# Substitutions in a nanobody designed against small ribosomal subunit protein uS11

Target, uS11 from Bacteria candidate phyla: MAATKKAKKADKTKTKAKKRTVTTGVATIQSTFNNTIISITDPEGNVLGQGSPARVGYKGARRSTAFAATKAAIEVAERVIKKYGLKEVKVFVKGPGSGRNAAVKGLDSAGLRITMLADRTPIPHNGCRPRKAPRK

Starting nanobody, numbered sequentially along the chain: QVQLQESGGGLVQSGGSLRLSCAASRNILSFRIMGWYRQAPGNQRELVASIAKAGVTNYVDSVKGRFTISRDIAENTVYLQMNSLNPEDTAVYYCKGELSRGLLIYDYWGKGTQVTVSS

Folding the sequences together gives this model.
């Protein structure tokens, strides 16, 4: 057996007239102290699915745990894989919560290939007066 | 060193069944995803079925309802149960495992096992 390292070709699906097929998407993980929300879209921003700890049965403070974030990520990944044939995602993470790395690992363990990982968490400027949280 | 060894291929009549096995030299949960691919002469290698670390399965439409991917973690083995075989299933079947390190994906392939379905 030989290991191969390959660049992923992001192209076509074989099946197609009836089902919408989306093989490449964008995952946005919004992590707060209270919750972790995973949104998966196509490249143009249309939502394919959204996952959360509440959707997989977590309540209250347990929704902020890493384990809940992992379960939420697996659940939404499975839905979009089955429904759209999603194969790979670019991942953007936002916010300070402990669930963001766990959600990323959940997406990977569900079978989505992660082609990019970027942190969009705002960083306050040192030496300048603090600003309010960004509008968006 | 990662090794994947397929077995269970052979000649079978149309309508018959085969079970392919892929024995891995390491814990199969170390792979982010494992799967079966096939290649008929003159065609590109195509995905048949996959099973992710978390247990999520996926199948190409032409085999849904006829093929089942499964695994035995204690034996480090992934299976493909193939029922209701037809001549169009004739191909070399390959086991694949994917390891991720950061954003890099490393593919490991078995040598393949021939499946021939006679009419």
């Amino acid at each position: 057996m030989a290991a191969t390292k390959k660049a992923k070709k992001a192209d076509k699906t074989k099946t197609k007239a009836k089902k919408r097929t989306v093989t490449t998407g964008v995952a946005t993980i919004q992590s707060t102290f209270n919750n972790t929300i995973i949104s998966i879209t196509d490249p143009e921003g249309n939502v394919l699915g959204q996952g959360s700890p509440a959707r997989v049965g977590y309540k209250g403070a347990r929704r902020s745990t890493a384990f809940a974030a992992t379960k939420a990520a697996i659940e939404v990944a499975e839905r979009v894989i089955k429904k759209y044939g999603l194969k790979e995602v670019k991942v953007f993470v936002k916010g300070p919560g402990s669930g963001r790395n766990a959600a990323v690992k959940g997406l990977d363990s569900a079978g989505l290939r992660i082609t990019m990982l970027a942190d969009r968490t705002p960083i306050p400027h040192n030496g300048c007066r603090p600003r309010k949280a960004p509008r968006k | 060193q990662v090794q994947l060894q397929e077995s269970g291929g052979g000649l079978v009549q149309s309508g018959g069944s085969l079970r392919l096995s892929c024995a891995a030299s390491r814990n199969i949960l170390s792979f982010r995803i494992m799967g079966w691919y096939r290649q008929a002469p003159g065609n590109q290698r195509e995905l048949v079925a996959s099973i992710a670390k978390a247990g999520v399965t996926n199948y190409v439409d032409s085999v849904k309802g006829r093929f089942t991917i499964s695994r035995d973690i204690a034996e480090n083995t992934v299976y493909l149960q193939m029922n209701s075989l037809n001549p169009e299933d004739t191909a070399v079947y390959y086991c694949k495992g994917e390891l991720s390190r950061g954003l890099l994906i490393y593919d490991y392939w078995g040598k393949g096992t021939q499946v021939t379905v006679s009419s």

All structures and binding outcomes were computed, and none was tested experimentally.

Variant 1. R32S with L104I was predicted to weaken binding greatly relative to the starting design. In CDR1, R32 had lain against target D108 and R113, forming a salt bridge with D108 and hydrogen bonds to the backbone of target G111 and L112. L104, in CDR3, had made no consistent contact. The variant could not be placed reliably, probably because serine lacks arginine's reach and charge.

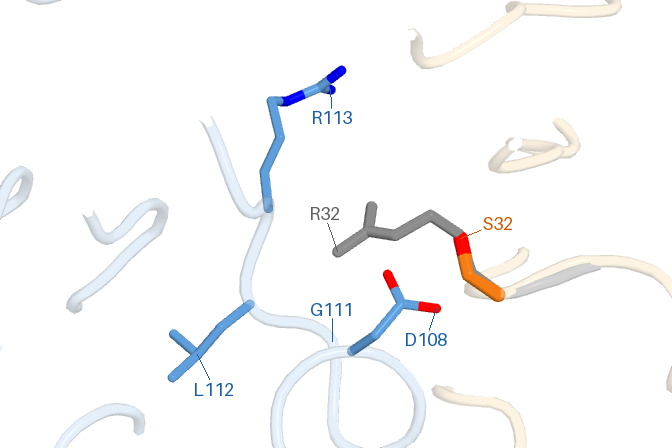
R32S overlaid on the earlier pose near target D108, G111, L112 and R113, with the old side chain gray, the new one orange and target residues blue. Throughout, dashed lines are the polar contacts of just the one model drawn; the text follows the consensus of the predictions, so the two can differ.

Variant 2. With R32H and V56L, predicted binding was far weaker, and no dependable pose emerged. Histidine is shorter than arginine and mostly neutral, so it was a doubtful partner for target D108. Leucine also reshaped the CDR2 side chain that had rested on target E78 and A110, so either substitution could have contributed.

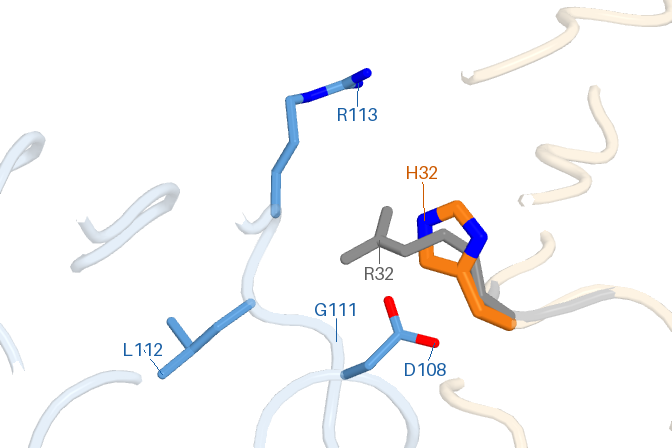
R32H overlaid on the earlier pose near target D108, G111, L112 and R113.

Variant 3. A54S with I105L was expected to hurt severely. A54, in CDR2, had nestled against the target's helical residues I74 and S109, sharing a backbone hydrogen bond with S109, while I105 in CDR3 had leaned on target R113. The binding mode became uncertain. A hydroxyl beside nonpolar I74 may have been unfavorable, although the two substitutions were not separated.

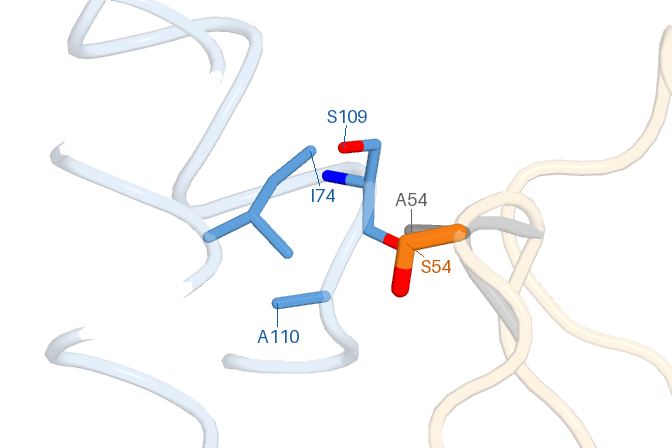
A54S beside target I74, S109 and A110.

Variant 4. Predicted binding fell sharply with K53Q and A54V. Both CDR2 positions had touched target S109 and hydrogen-bonded to it backbone to backbone, and the variant had no well-defined pose. So close an approach may have left no room for a branched valine, though the loss of lysine's charge could also have mattered.

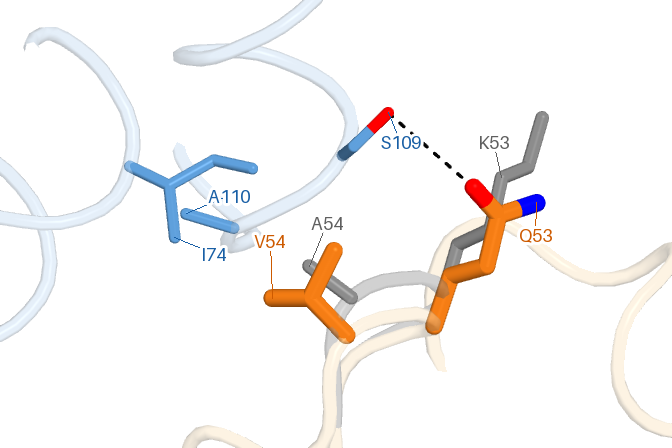
A54V and K53Q with target I74, S109 and A110.

Variant 5. L103N was predicted to weaken binding. The CDR3 leucine had covered target I114 and M116, where a loop runs into a strand. Asparagine held no lasting contact, and the nanobody shifted. A polar amide was presumably a poor match for these hydrophobic residues.

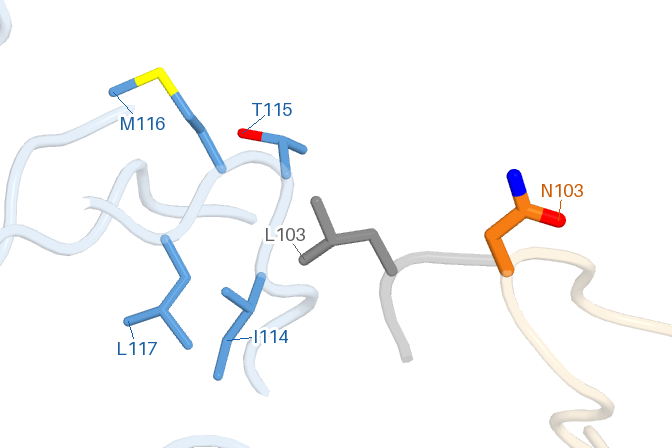
L103N near target I114, T115, M116 and L117.

Variant 6. A54M alone was expected to hurt substantially, and it left the pose unresolved. Methionine is nonpolar like alanine, so size was the likelier problem. Its long side chain probably could not fit against target I74 and S109 while preserving the backbone hydrogen bond.

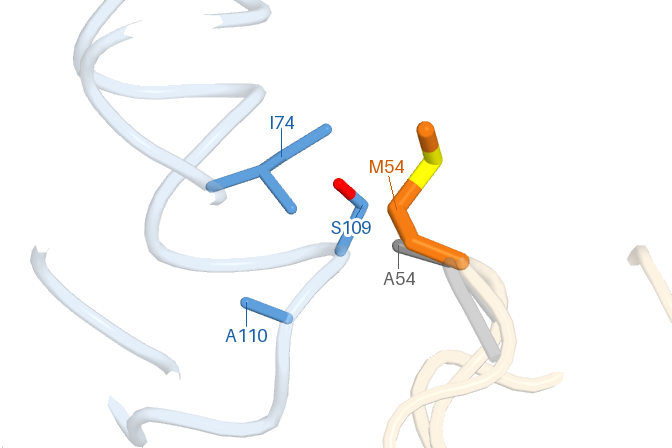
A54M overlaid on the earlier pose near target I74, S109 and A110.

Variant 7. L103F with Y108V left predicted binding essentially unchanged, and the starting design was retained. Phenylalanine lost leucine's contacts with target I114 and M116, and binder position 108, also in CDR3, had no stable contact before or after. As the pose moved, binder R32 stopped packing against target D108, while binder D61 gained a salt bridge with target K19. That gain may have offset the losses.

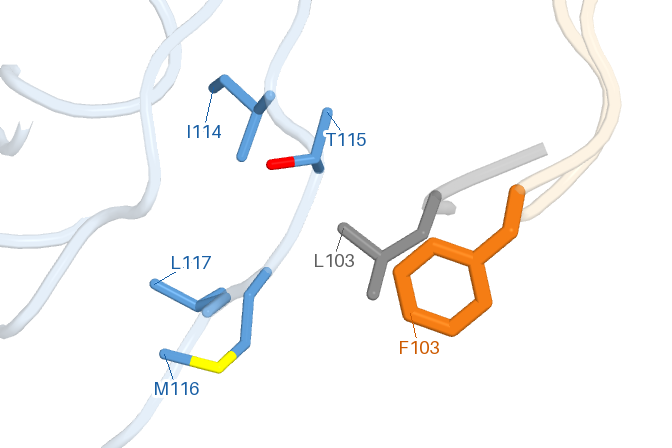
L103F near target I114, T115, M116 and L117.

Variant 8. N58Q was predicted to strengthen binding, and this variant became the best design so far. Asparagine in CDR2 had touched I81 on a target helix. In a shifted pose, glutamine kept that contact and added a hydrogen bond to target K87 in a loop. Its extra methylene plausibly brought the amide within reach.

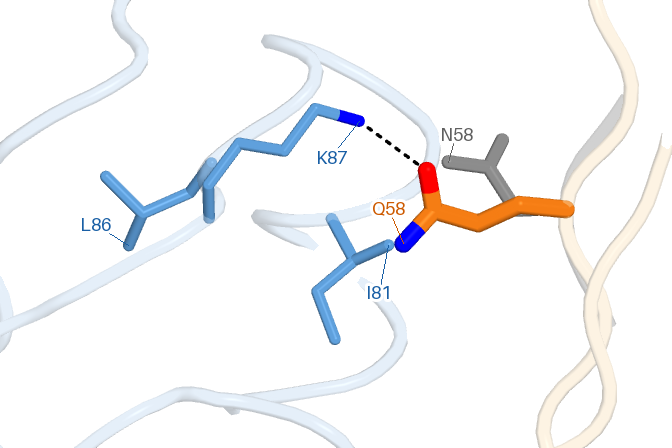
N58Q with target I81, L86 and K87.

Variant 9. Adding R32N and L103G to the N58Q design made predicted binding much weaker. R32 had still supplied the salt bridge to target D108 and hydrogen bonds to the G111 and L112 backbone, and L103 had rested on target I114. No reliable pose remained, perhaps because the charge and the hydrophobic side chain were both gone.

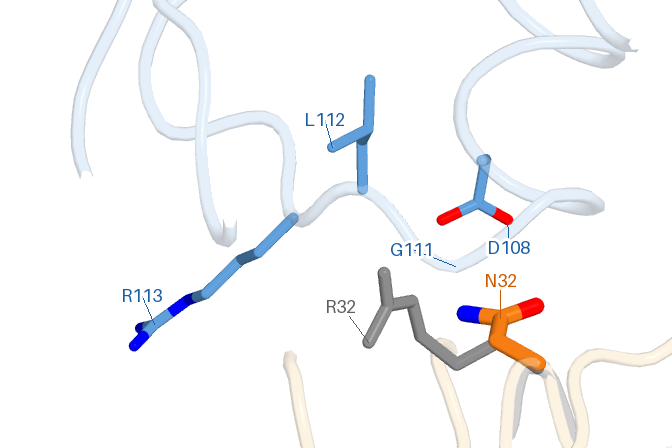
R32N overlaid on the earlier pose near target D108, G111, L112 and R113.

Variant 10. A54M with Q58Y was expected to hurt badly compared with the best design so far, and the complex was poorly defined. Tyrosine replaced the glutamine that had engaged target I81 and K87. However, methionine beside target I74 and S109 had been very damaging alone in variant 6, so little could be inferred about tyrosine.

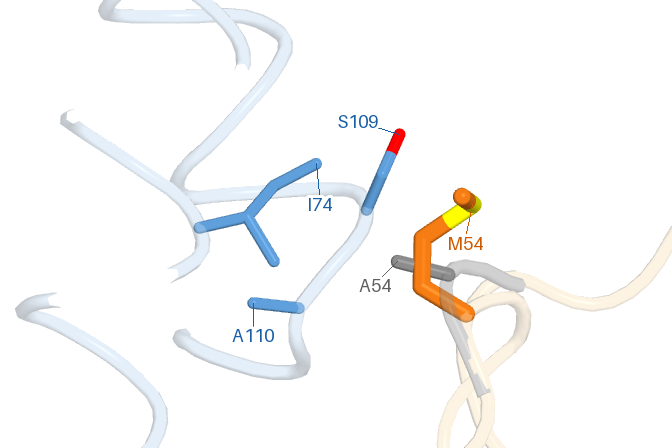
A54M beside target I74, S109 and A110.

Variant 11. For R32N with I105Y, predicted binding was far weaker, with no trustworthy placement on the target. Neutral asparagine could not reproduce the salt bridge to target D108, and a bulky ring replaced the isoleucine against target R113. The resemblance to variant 9 pointed toward R32N without clearing the tyrosine.

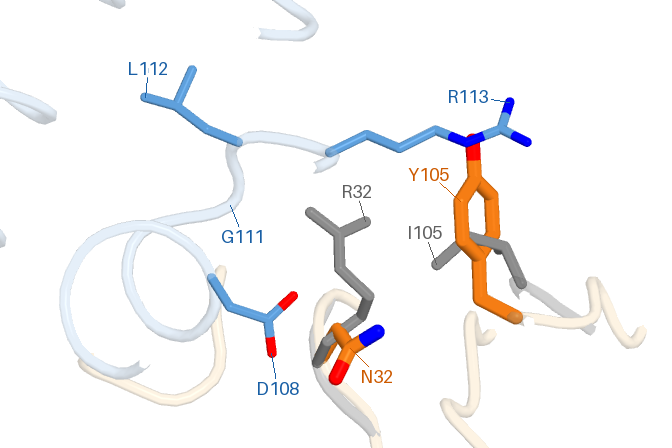
I105Y and R32N overlaid on the earlier pose near target D108, G111, L112 and R113.

Variant 12. V56I with I105T was expected to help, and both were carried forward alongside N58Q. I56 still lay on target E78 and A110, and T105 still met target R113. Elsewhere, binder I33 gained contact with target G111 and binder L103 regained target M116, although R32 lost its salt bridge to target D108. The nanobody may have settled more closely overall, but neither substitution could be credited individually.

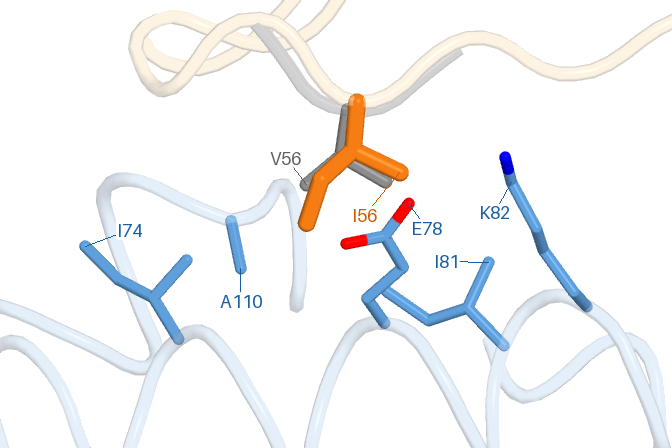
V56I with target I74, E78, I81, K82 and A110.

Variant 13. R32T alone was predicted to weaken binding drastically, leaving no credible pose. In the best design so far, R32 had stretched across target D108, G111, L112 and R113 and hydrogen-bonded to the G111 backbone. Since it had no salt bridge in that design, the result suggested that arginine's length and hydrogen bonding mattered beyond simple charge pairing.

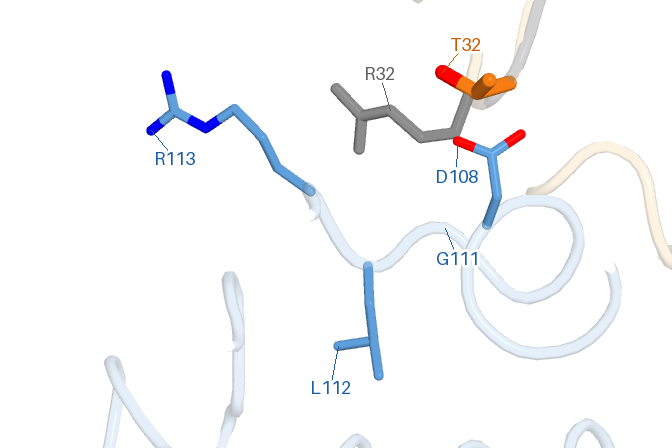
R32T overlaid on the earlier pose near target D108, G111, L112 and R113.

Variant 14. Predicted binding was weaker with L103N and T105H. Whereas leucine had sat against target I114 and M116, asparagine only grazed I114, T115 and M116. Histidine kept the contact with target R113 and added a hydrogen bond to the I114 backbone, but binder I33 lost target G111. As in variant 5, reduced hydrophobic contact was a plausible cause, and the new bond evidently did not compensate.

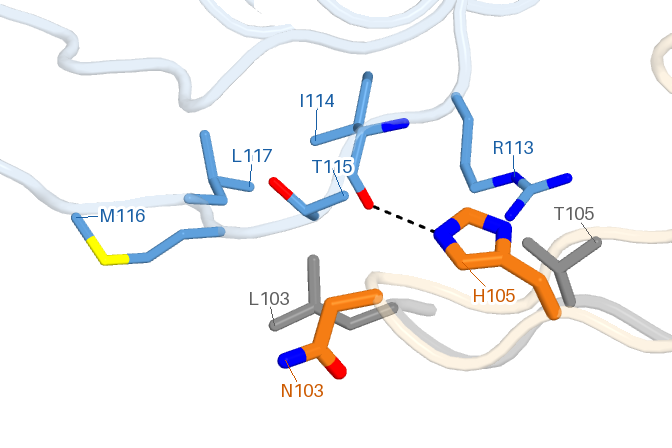
L103N and T105H with target R113, I114, T115, M116 and L117.

Variant 15. R32N with I33D was expected to hurt considerably, and the pose was indeterminate. These CDR1 substitutions removed the arginine spanning target D108 and G111 to R113, along with the isoleucine resting on G111. An added negative charge near target D108 might have been unfavorable, but the loss of arginine could have sufficed.

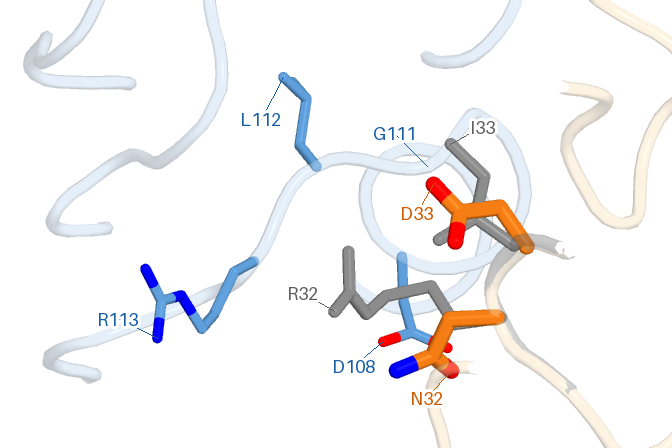
R32N and I33D overlaid on the earlier pose near target D108, G111, L112 and R113.

Variant 16. K53R with L103V was predicted to strengthen binding, and both were kept. R53 preserved lysine's packing and backbone bond with target S109, and added another hydrogen bond to S109 and a salt bridge to target D108. V103 touched target T115 as well as I114 and M116. Binder R32 recovered its D108 salt bridge but lost its hydrogen bond to the G111 backbone. Richer polar bonding and broader packing could each have contributed.

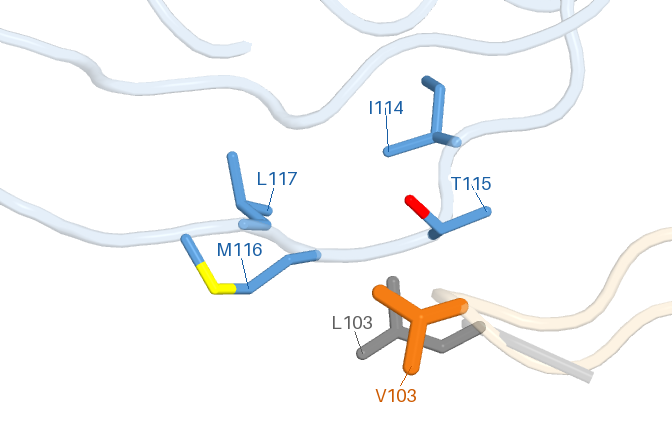
L103V with target I114, T115, M116 and L117.

Variant 16 was the best design overall, carrying K53R, V56I, N58Q, L103V and I105T. Its interface was modelled with confidence, and its predicted binding was much stronger than that of the starting design.

Final nanobody: QVQLQESGGGLVQSGGSLRLSCAASRNILSFRIMGWYRQAPGNQRELVASIARAGITQYVDSVKGRFTISRDIAENTVYLQMNSLNPEDTAVYYCKGELSRGVLTYDYWGKGTQVTVSS

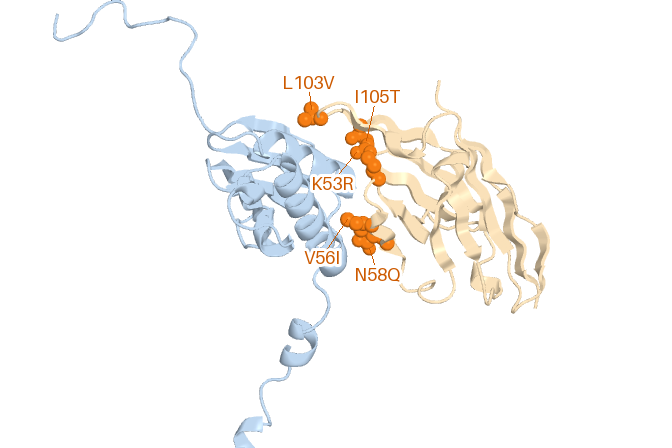
The final complex, with the target pale blue, the nanobody pale orange and side chains that differ from the start shown as orange spheres.

The predictions favored a binder that surrounded target D108 with complementary groups: salt bridges from R32 and R53, and a hydrogen bond from S100. Arginine at binder position 32 appeared especially important despite the like charge of nearby target R113, which paired with binder E98. Alanine was favored at position 54, where the CDR2 backbone met target S109.

Around this core, the predictions favored aliphatic side chains at binder position 56, against target E78 and A110, and at position 103, against target I114 to M116. Binder I33 rested on target G111, and threonine at position 105 was compatible with target R113. Glutamine was preferred to asparagine at position 58 beside target I81, although its hydrogen bond to K87 was absent from the final model. The changes to avoid, on these predictions, were shorter replacements for R32, larger side chains at position 54 and a polar amide at position 103.